# A Minibinder Against a MarR Family Regulator

Our target was a MarR family winged helix-turn-helix transcriptional regulator from Streptomycetaceae.

Target sequence: MTGEDLLRLLVRTQIHLWEAADSALRDTHDLPLARYLPMRVIEQVPDCRIQDIAEQLAITNSGASQAVDKIERSGHAQRRPNPTDRRSSVVELTASGRELLDAAAKTLDQEMRRNLKVLPETARRQMADSLEALLAPLPD

Starting binder, a minibinder of 84 residues: SYRERLRAALSRFKLAVGNGASREEIMSALSELERVIYSDGFGEVVGSDEDDVEEVRRLIAEARNADRDTLRMAMNDLRFFLLQ

Modelled complex:
Amino acid sequence: MTGEDLLRLLVRTQIHLWEAADSALRDTHDLPLARYLPMRVIEQVPDCRIQDIAEQLAITNSGASQAVDKIERSGHAQRRPNPTDRRSSVVELTASGRELLDAAAKTLDQEMRRNLKVLPETARRQMADSLEALLAPLPD
Amino acid sequence: SYRERLRAALSRFKLAVGNGASREEIMSALSELERVIYSDGFGEVVGSDEDDVEEVRRLIAEARNADRDTLRMAMNDLRFFLLQ
Repeated sequence: MTGEDLLRLLVRTQIHLWEAADSALRDTHDLPLARYLPMRVIEQVPDCRIQDIAEQLAITNSGASQAVDKIERSGHAQRRPNPTDRRSSVVELTASGRELLDAAAKTLDQEMRRNLKVLPETARRQMADSLEALLAPLPD
Repeated sequence: SYRERLRAALSRFKLAVGNGASREEIMSALSELERVIYSDGFGEVVGSDEDDVEEVRRLIAEARNADRDTLRMAMNDLRFFLLQ
């Protein structure tokens, strides 16, 4: 198997699992996966700023701000002025946003377990370890 | 369906960018994506929101004008907006 073959498999797998996750979240919660992901970043990063969302999702600050705007309009997040740096905002989930995120996480976990059921638990663990290794900086 | 066609066109654009295709090939994939975006069903992405219509136009222009260093992020911005 060539490196190009492996890359194509990873791309096809990502597309497949993205679609499964997106459909499950939309069907159950009216929540696109593309909105779930920034909500998760907001929950995970202390004093989350737009820059943190942009970095984690590999989008621009403008794209991250736009994503936050949509989450705010649905009532699931709010921006607060950063008291120590007025050029930036702190983003946080509202109570309803946290409730939605928690419910959506269960749906997502259930859907991913269904899609990954063809792999034994040991294979899934090995795959996770391999993907994490690939994300580490390359040694020189 | 419209969303299936959109995802397929997005995937082809993403592969062109990721495979280091020529700029000509990447912009060809972007032009095809643009045709799919504005095909029958565009209302599923933007509804009746004129601000969203303008944002789609801006994001396509950003991707078309992006250089080698900014193209991936411009693609990601466009993809994230369209998939919401």

Every structure and every binding effect I describe was computed from models, not measured at the bench, so please hear each one as a prediction.

## Helix 5 alongside A58, and helix 1 alongside V11

The first design carried two mutations on the binder's helix 5, N76W and R79M. In the starting design, our first baseline, N76 used its side chain to hydrogen-bond the backbone of the target's A58, while R79 only grazed the target's Q14 and W18. If N76W and R79M were applied together, the prediction was that binding would go down. Both were dropped. The model could not place either new side chain reliably. A likely reason is that tryptophan is far bulkier than asparagine and a poor stand-in for its polar contact, though the pair was never separated here.

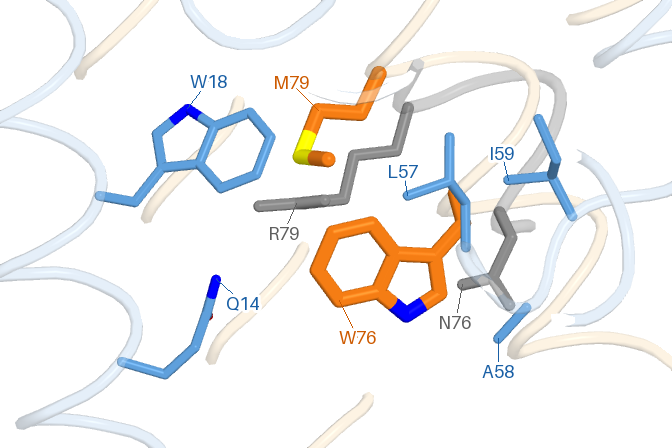
Binder mutations N76W and R79M near target residues Q14, W18, L57, A58 and I59, with the old side chains in gray, the new ones in orange and the target in blue. Here and below, any dashes link polar atoms that lie close in one sampled model; the text follows the consensus of the predictions, so the two can differ.

The next design paired L15E on helix 1 with M73A on helix 5. L15 made only slight contact with the target's V11, whereas M73 lay against A58, I59 and T60. For L15E with M73A, binding was predicted to deteriorate severely versus the baseline, which stayed unchanged. Neither new residue had a trustworthy position. Alanine is much smaller than methionine, so lost contact at 73 may have contributed, but this design alone could not apportion the damage.

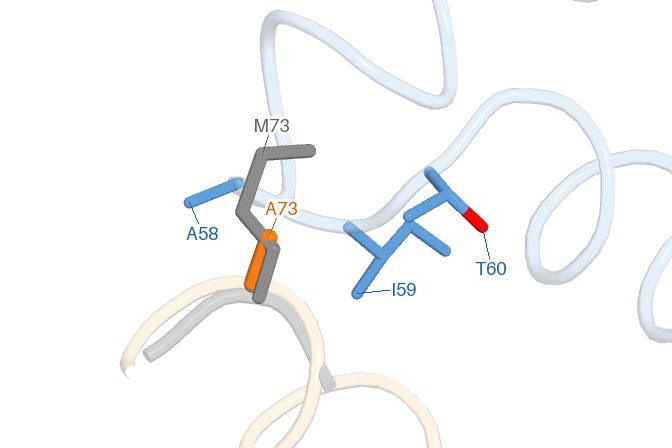
Binder mutation M73A near target residues A58, I59 and T60.

## The charged side: R26, K70 and R73

We then turned to R3F on helix 1 and F81T on helix 5. R3 sat close to the target's R26, positive charge facing positive charge, and F81 rested on the target's K70. Our calculations indicated that R3F plus F81T strongly disfavored complex formation with the target, so neither was kept. With no dependable placement for F3 or T81, the contacts could not explain the result. One inference is that threonine gave up the broad aromatic surface of F81. Removing the like charge at position 3, at any rate, did not rescue the pair.

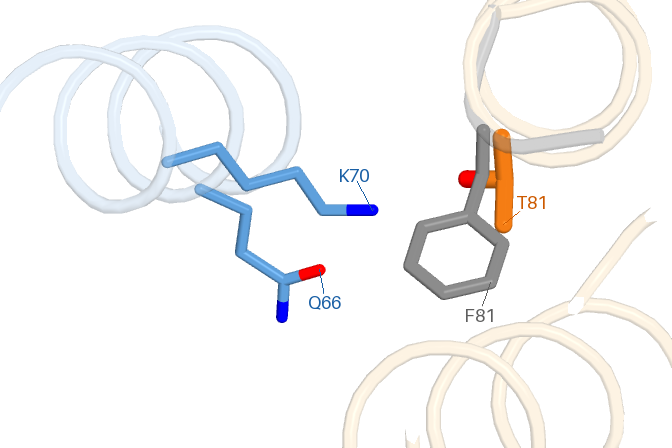
Binder mutation F81T near target residues Q66 and K70.

E55D and F80W came next. On helix 4, E55 packed against the target's Q66. On helix 5, F80 reached A34, L57 and I59, a greasy patch on the target. In this model, the two mutations appeared to leave the binder worse at binding the target, and the baseline stood. Neither new side chain was placed with confidence. Tryptophan is larger than phenylalanine and may have fitted that patch poorly, but E55D came along with it, so the blame stays shared.

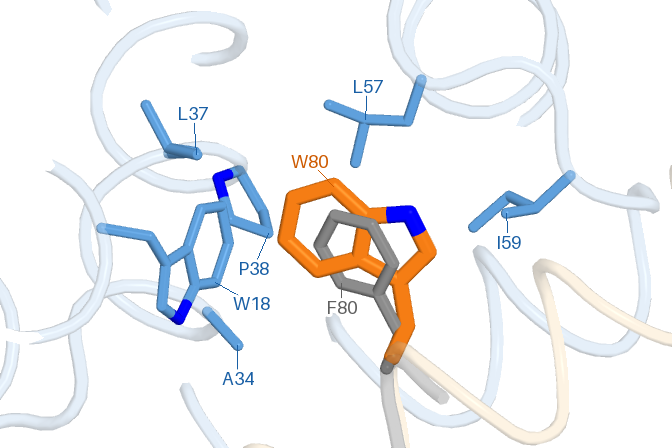
Binder mutation F80W near target residues W18, A34, L37, P38, L57 and I59.

D49S and D52V removed two acids from the binder. D49, in a loop, formed a salt bridge with the target's R73, and D52, on helix 4, formed one with K70. If both mutations were applied, binding was predicted to go down sharply, and the two aspartates stayed in the baseline. The replacements had no reliable pose. Still, neither serine nor valine carries a charge, so losing both salt bridges is a reasonable explanation. How much each one mattered remained open.

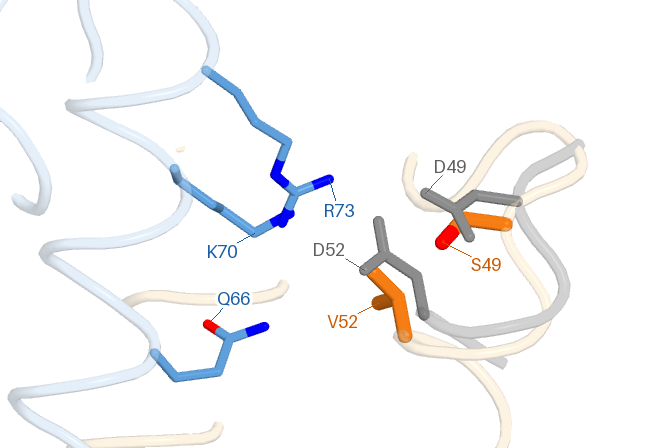
Binder mutations D49S and D52V, laid onto the earlier design's pose, near target residues Q66, K70 and R73.

## Helix 1 near L7 and R8, and helix 5 across from it

N19I was a single mutation on helix 1. N19 had made only passing contact with the target's L7. For N19I, binding was predicted to improve greatly over the baseline, so I19 was carried forward and this design became the new baseline. I19 now packed against the target's R8. Nearby, the binder's S11 hydrogen-bonded E19, K14 packed on I15 and F80 gained contact with W18, while R7 lost its salt bridge with D22. The likely reason is that a greasy side chain suited this spot better than a polar one, with the neighbors settling around it.

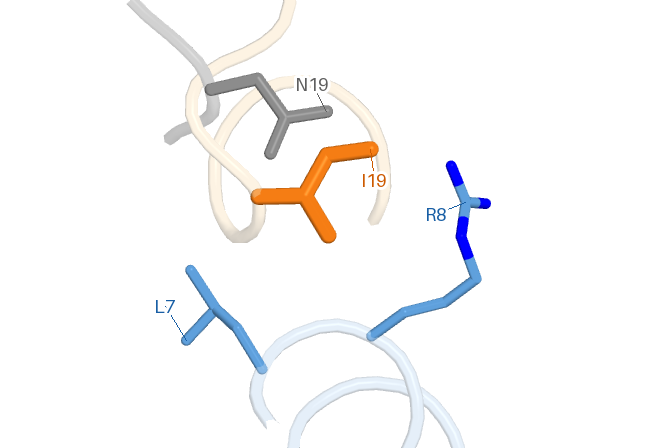
Binder mutation N19I near target residues L7 and R8.

M73T revisited helix 5 on this new baseline, where M73 packed on the target's I59 and T60. Our calculations indicated that M73T was about neutral toward complex formation with the target, and methionine was retained. Threonine touched the same two residues. It is smaller, but it apparently kept enough contact to serve.

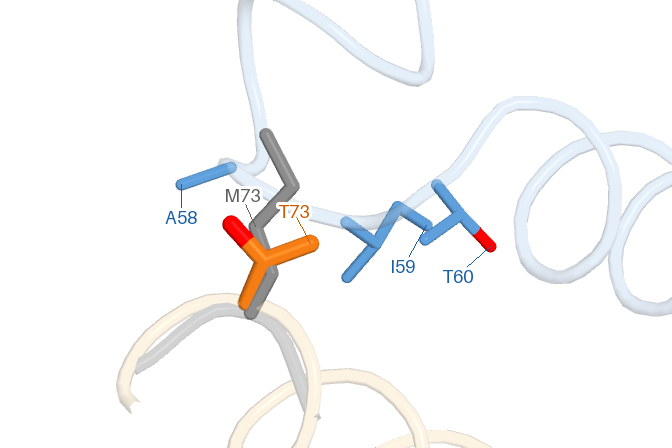
Binder mutation M73T near target residues A58, I59 and T60.

L15Q and I19S both placed polar residues on helix 1. Beforehand, L15 packed on the target's V11 and I19 on R8. In this model, the pair appeared to leave the binder much worse at binding the target, and both were discarded. Q15 only skimmed V11, and S19 held no steady contact at all. S11 lost its hydrogen bond to E19, and K14 lost both its hydrogen bond to Q14 and its packing on I15. M73 and N76 picked up some packing on helix 5's side of the interface, evidently not enough to compensate. Losing greasy surface at two positions together is the probable cause.

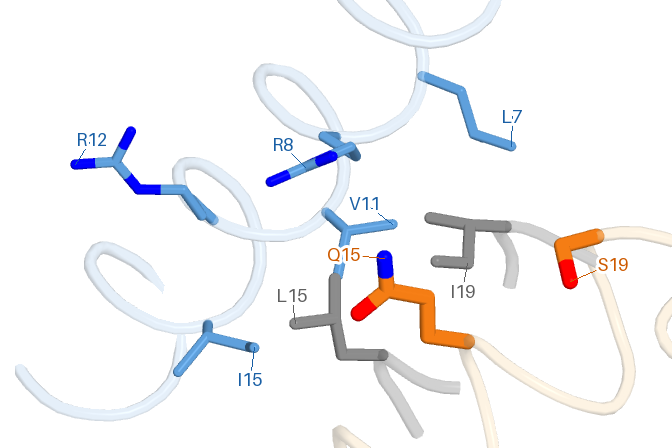
Binder mutations L15Q and I19S near target residues L7, R8, V11, R12 and I15.

## Helix 5 over A58, and the neighbors of Q66

N76F went back to the asparagine whose side chain hydrogen-bonded the backbone of A58. If N76F was applied, binding was predicted to go down by a wide margin, so N76 stayed. F76 did pack on A58, and R79 gained packing on W18. But the hydrogen bond was gone, and F80 swapped its contacts with W18 and L37 for one with P38. Phenylalanine's side chain cannot hydrogen-bond as asparagine's does, and the added greasy contact seemingly did not repay that loss.

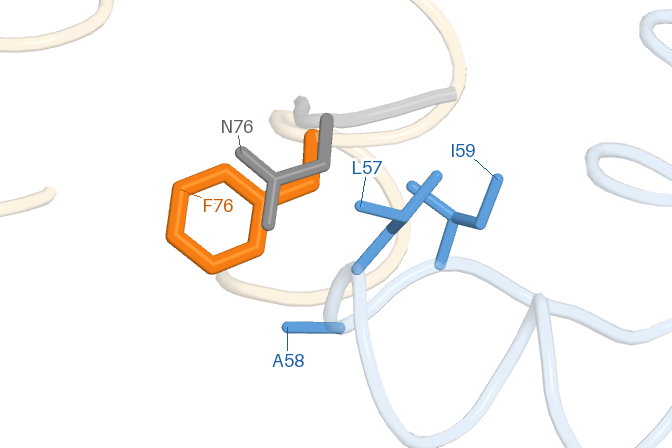
Binder mutation N76F near target residues L57, A58 and I59.

N76D tested the same position with a residue of nearly the same size. The asparagine it replaced still held that hydrogen bond to A58's backbone. For N76D, binding was predicted to deteriorate badly versus the baseline, which again kept N76. D76 only brushed A58 and I59. Since size hardly changed, the swap from a neutral amide to a negative charge is the likeliest culprit.

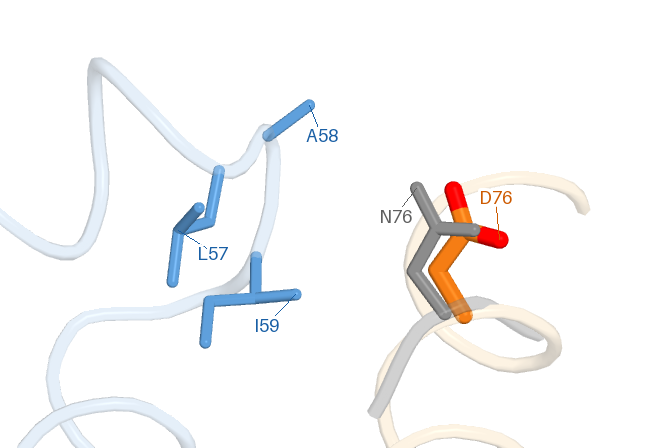
Binder mutation N76D near target residues L57, A58 and I59.

F81L came next on helix 5. In this baseline, F81 touched the target's Q66 and K70 only lightly. Our calculations indicated that F81L disfavored complex formation with the target, and the phenylalanine was kept. L81 touched the same two residues just as lightly, while M73 gained contact with A58 and F80 with P38. These contacts do not explain the drop. Loss of the aromatic ring is a possible reason, no more than that.

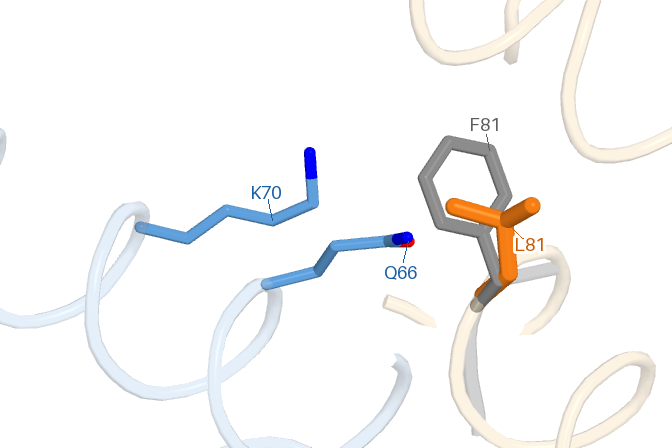
Binder mutation F81L near target residues Q66 and K70.

E55T returned to helix 4, where E55 packed on Q66. In this model, E55T appeared to leave the binder about as good at binding the target as before, so E55 remained in the baseline. T55 had much less contact with Q66. Little seemed to depend on the glutamate's contact there, which fits its having no charged partner on the target.

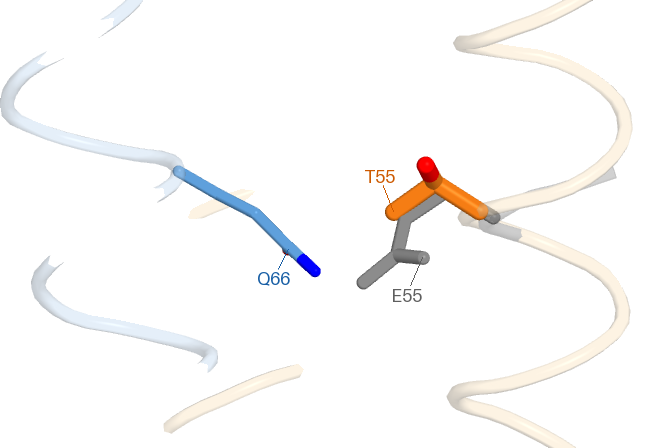
Binder mutation E55T near target residue Q66.

F80S and L83Q struck helix 5 twice. F80 packed on the target's W18, A34, L37, L57 and I59, and L83 hydrogen-bonded R26 through its own backbone. If the two were applied together, binding was predicted to fall steeply, and both original residues stayed. Neither substitute was placed confidently. Serine is small and polar, so it could hardly fill the greasy pocket that F80 occupied. The share owed to L83Q is unknown.

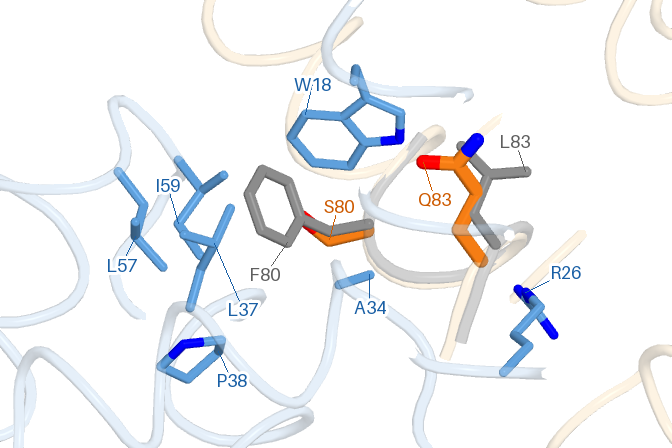
Binder mutations F80S and L83Q, laid onto the earlier design's pose, near target residues W18, R26, A34, L37, P38, L57 and I59.

## Helix 1 again, with helix 4 at Q66

I19Y kept a sizable side chain at position 19, where I19 packed on R8. For I19Y, binding was predicted to deteriorate heavily versus the baseline, and isoleucine stayed. Y19 packed on L7 instead. R7 regained its salt bridge with D22, but S11 lost its hydrogen bond to E19, K14 its packing on I15 and F80 its contact with W18. Tyrosine is bulkier and more polar than isoleucine, which probably upset the surrounding fit.

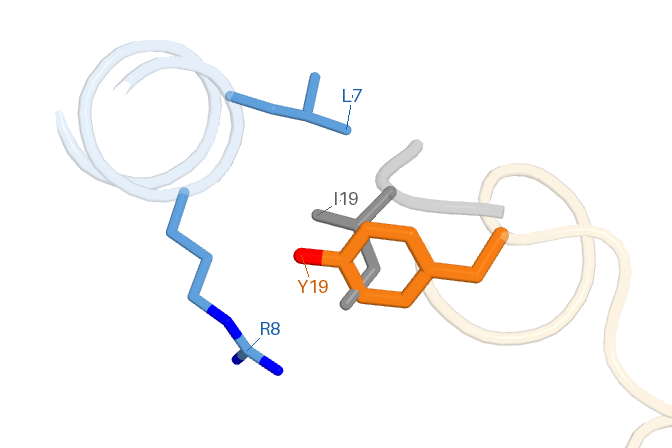
Binder mutation I19Y near target residues L7 and R8.

K14Q and E55F were made together. K14, on helix 1, hydrogen-bonded the target's Q14 and packed on I15, and E55 packed on Q66. Our calculations indicated that the pair favored complex formation with the target, so both were carried forward into a new baseline. Q14 of the binder kept both of K14's contacts, and F55 still packed on Q66. R79 gained packing on W18, and F81 on Q66. The extra aromatic surface near Q66 may have helped, but the two mutations were not tested apart.

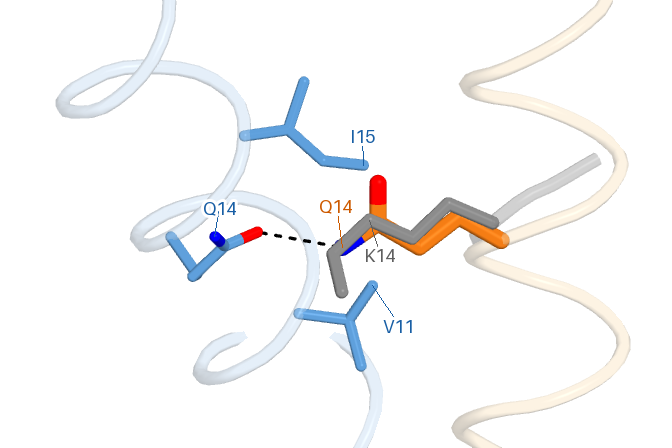
Binder mutation K14Q near target residues V11, Q14 and I15.

L15E and M73T were then combined on this baseline, where L15 packed on R8 and V11 and M73 on I59 and T60. In this model, the pair appeared to leave the binder roughly unchanged at binding the target, and neither was adopted. E15 packed on R8, V11 and R12 and formed salt bridges with both arginines, while T73 kept M73's contacts. The new charge pairing perhaps only offset the greasy surface given up.

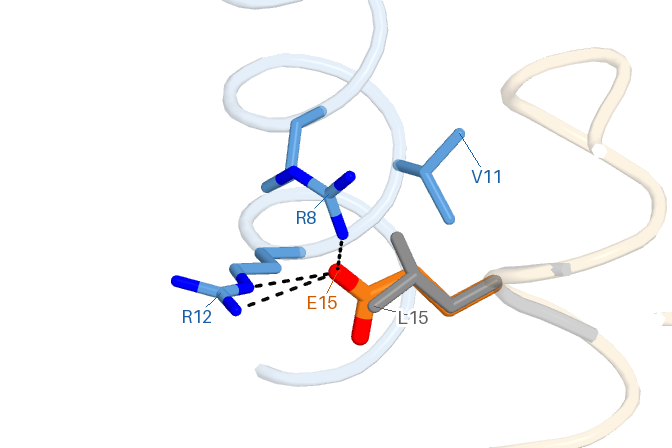
Binder mutation L15E, from the design that also carried M73T, near target residues R8, V11 and R12.

L15E was also made alone, again replacing a leucine that packed on R8 and V11. If L15E was applied by itself, binding was predicted to stay about flat, and L15 was retained. The salt bridges to R8 and R12 appeared once more. The same trade of greasy surface for charge would account for it.

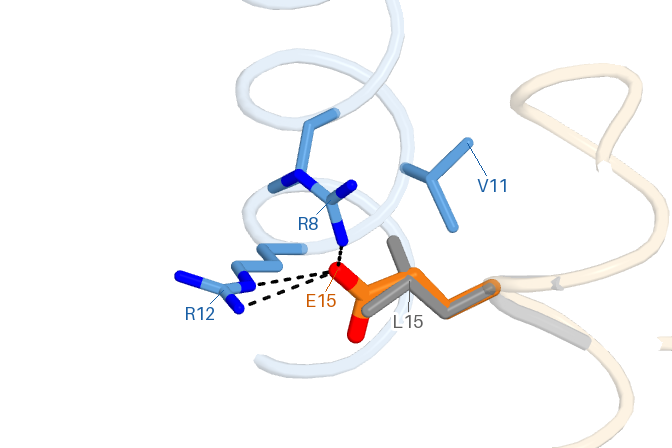
Binder mutation L15E, made alone, near target residues R8, V11 and R12.

S11A came last on helix 1. In this baseline, S11 packed on I15 and no longer showed its hydrogen bond to E19. For S11A, binding was predicted to hold about steady versus the baseline, and serine stayed. A11 packed on I15 just the same, so the hydroxyl seemed to contribute little.

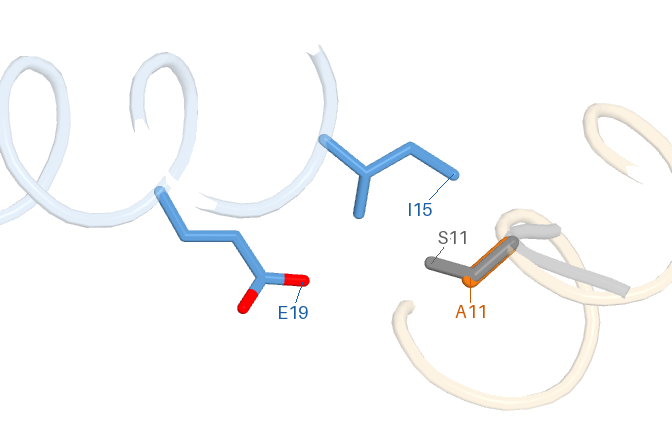
Binder mutation S11A near target residues I15 and E19.

The best design overall was therefore the one carrying N19I, K14Q and E55F, predicted to bind far better than the start.

Final binder: SYRERLRAALSRFQLAVGIGASREEIMSALSELERVIYSDGFGEVVGSDEDDVEFVRRLIAEARNADRDTLRMAMNDLRFFLLQ

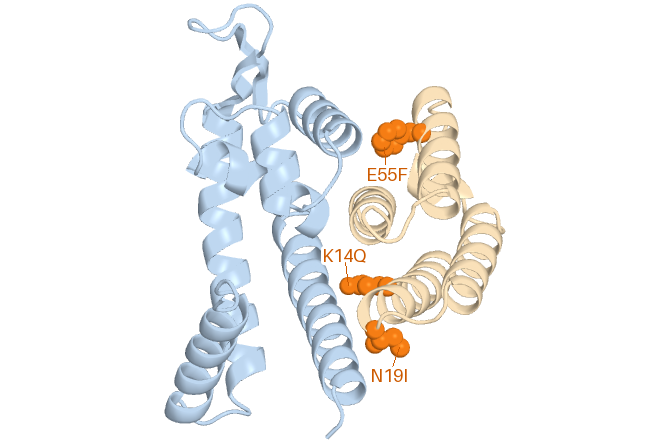
The whole final complex, with the target in pale blue, the binder in pale orange and the side chains that differ from the start as orange spheres.

## What this target wants from a binder

Across the greasy patch formed by W18, A34, L37, L57 and I59, the predictions favored phenylalanine at binder position 80. Tryptophan and serine there both belonged to weaker designs, though each came with a second mutation. Position 76 gave the clearest lesson: keep asparagine, whose side chain reached A58's backbone. Phenylalanine and aspartate each failed alone in the predictions, and tryptophan did so in a pair.

Near L7 and R8, position 19 favored isoleucine over asparagine and tyrosine, so the advice is greasy but not too bulky. Opposite K70 and R73, keep the acids at 52 and 49, remembering that they were only removed together. Near Q66, keep phenylalanine at 81. Phenylalanine at 55 is promising, but its benefit was never separated from K14Q.

Other positions looked forgiving. Serine or alanine served at 11, leucine or glutamate at 15, and methionine or threonine at 73. Alanine at 73 remains doubtful, because it was tried only alongside L15E on the starting design. What the predictions warn against most is trading a well-placed contact for mere bulk, or stripping greasy surface and charge from positions that use them.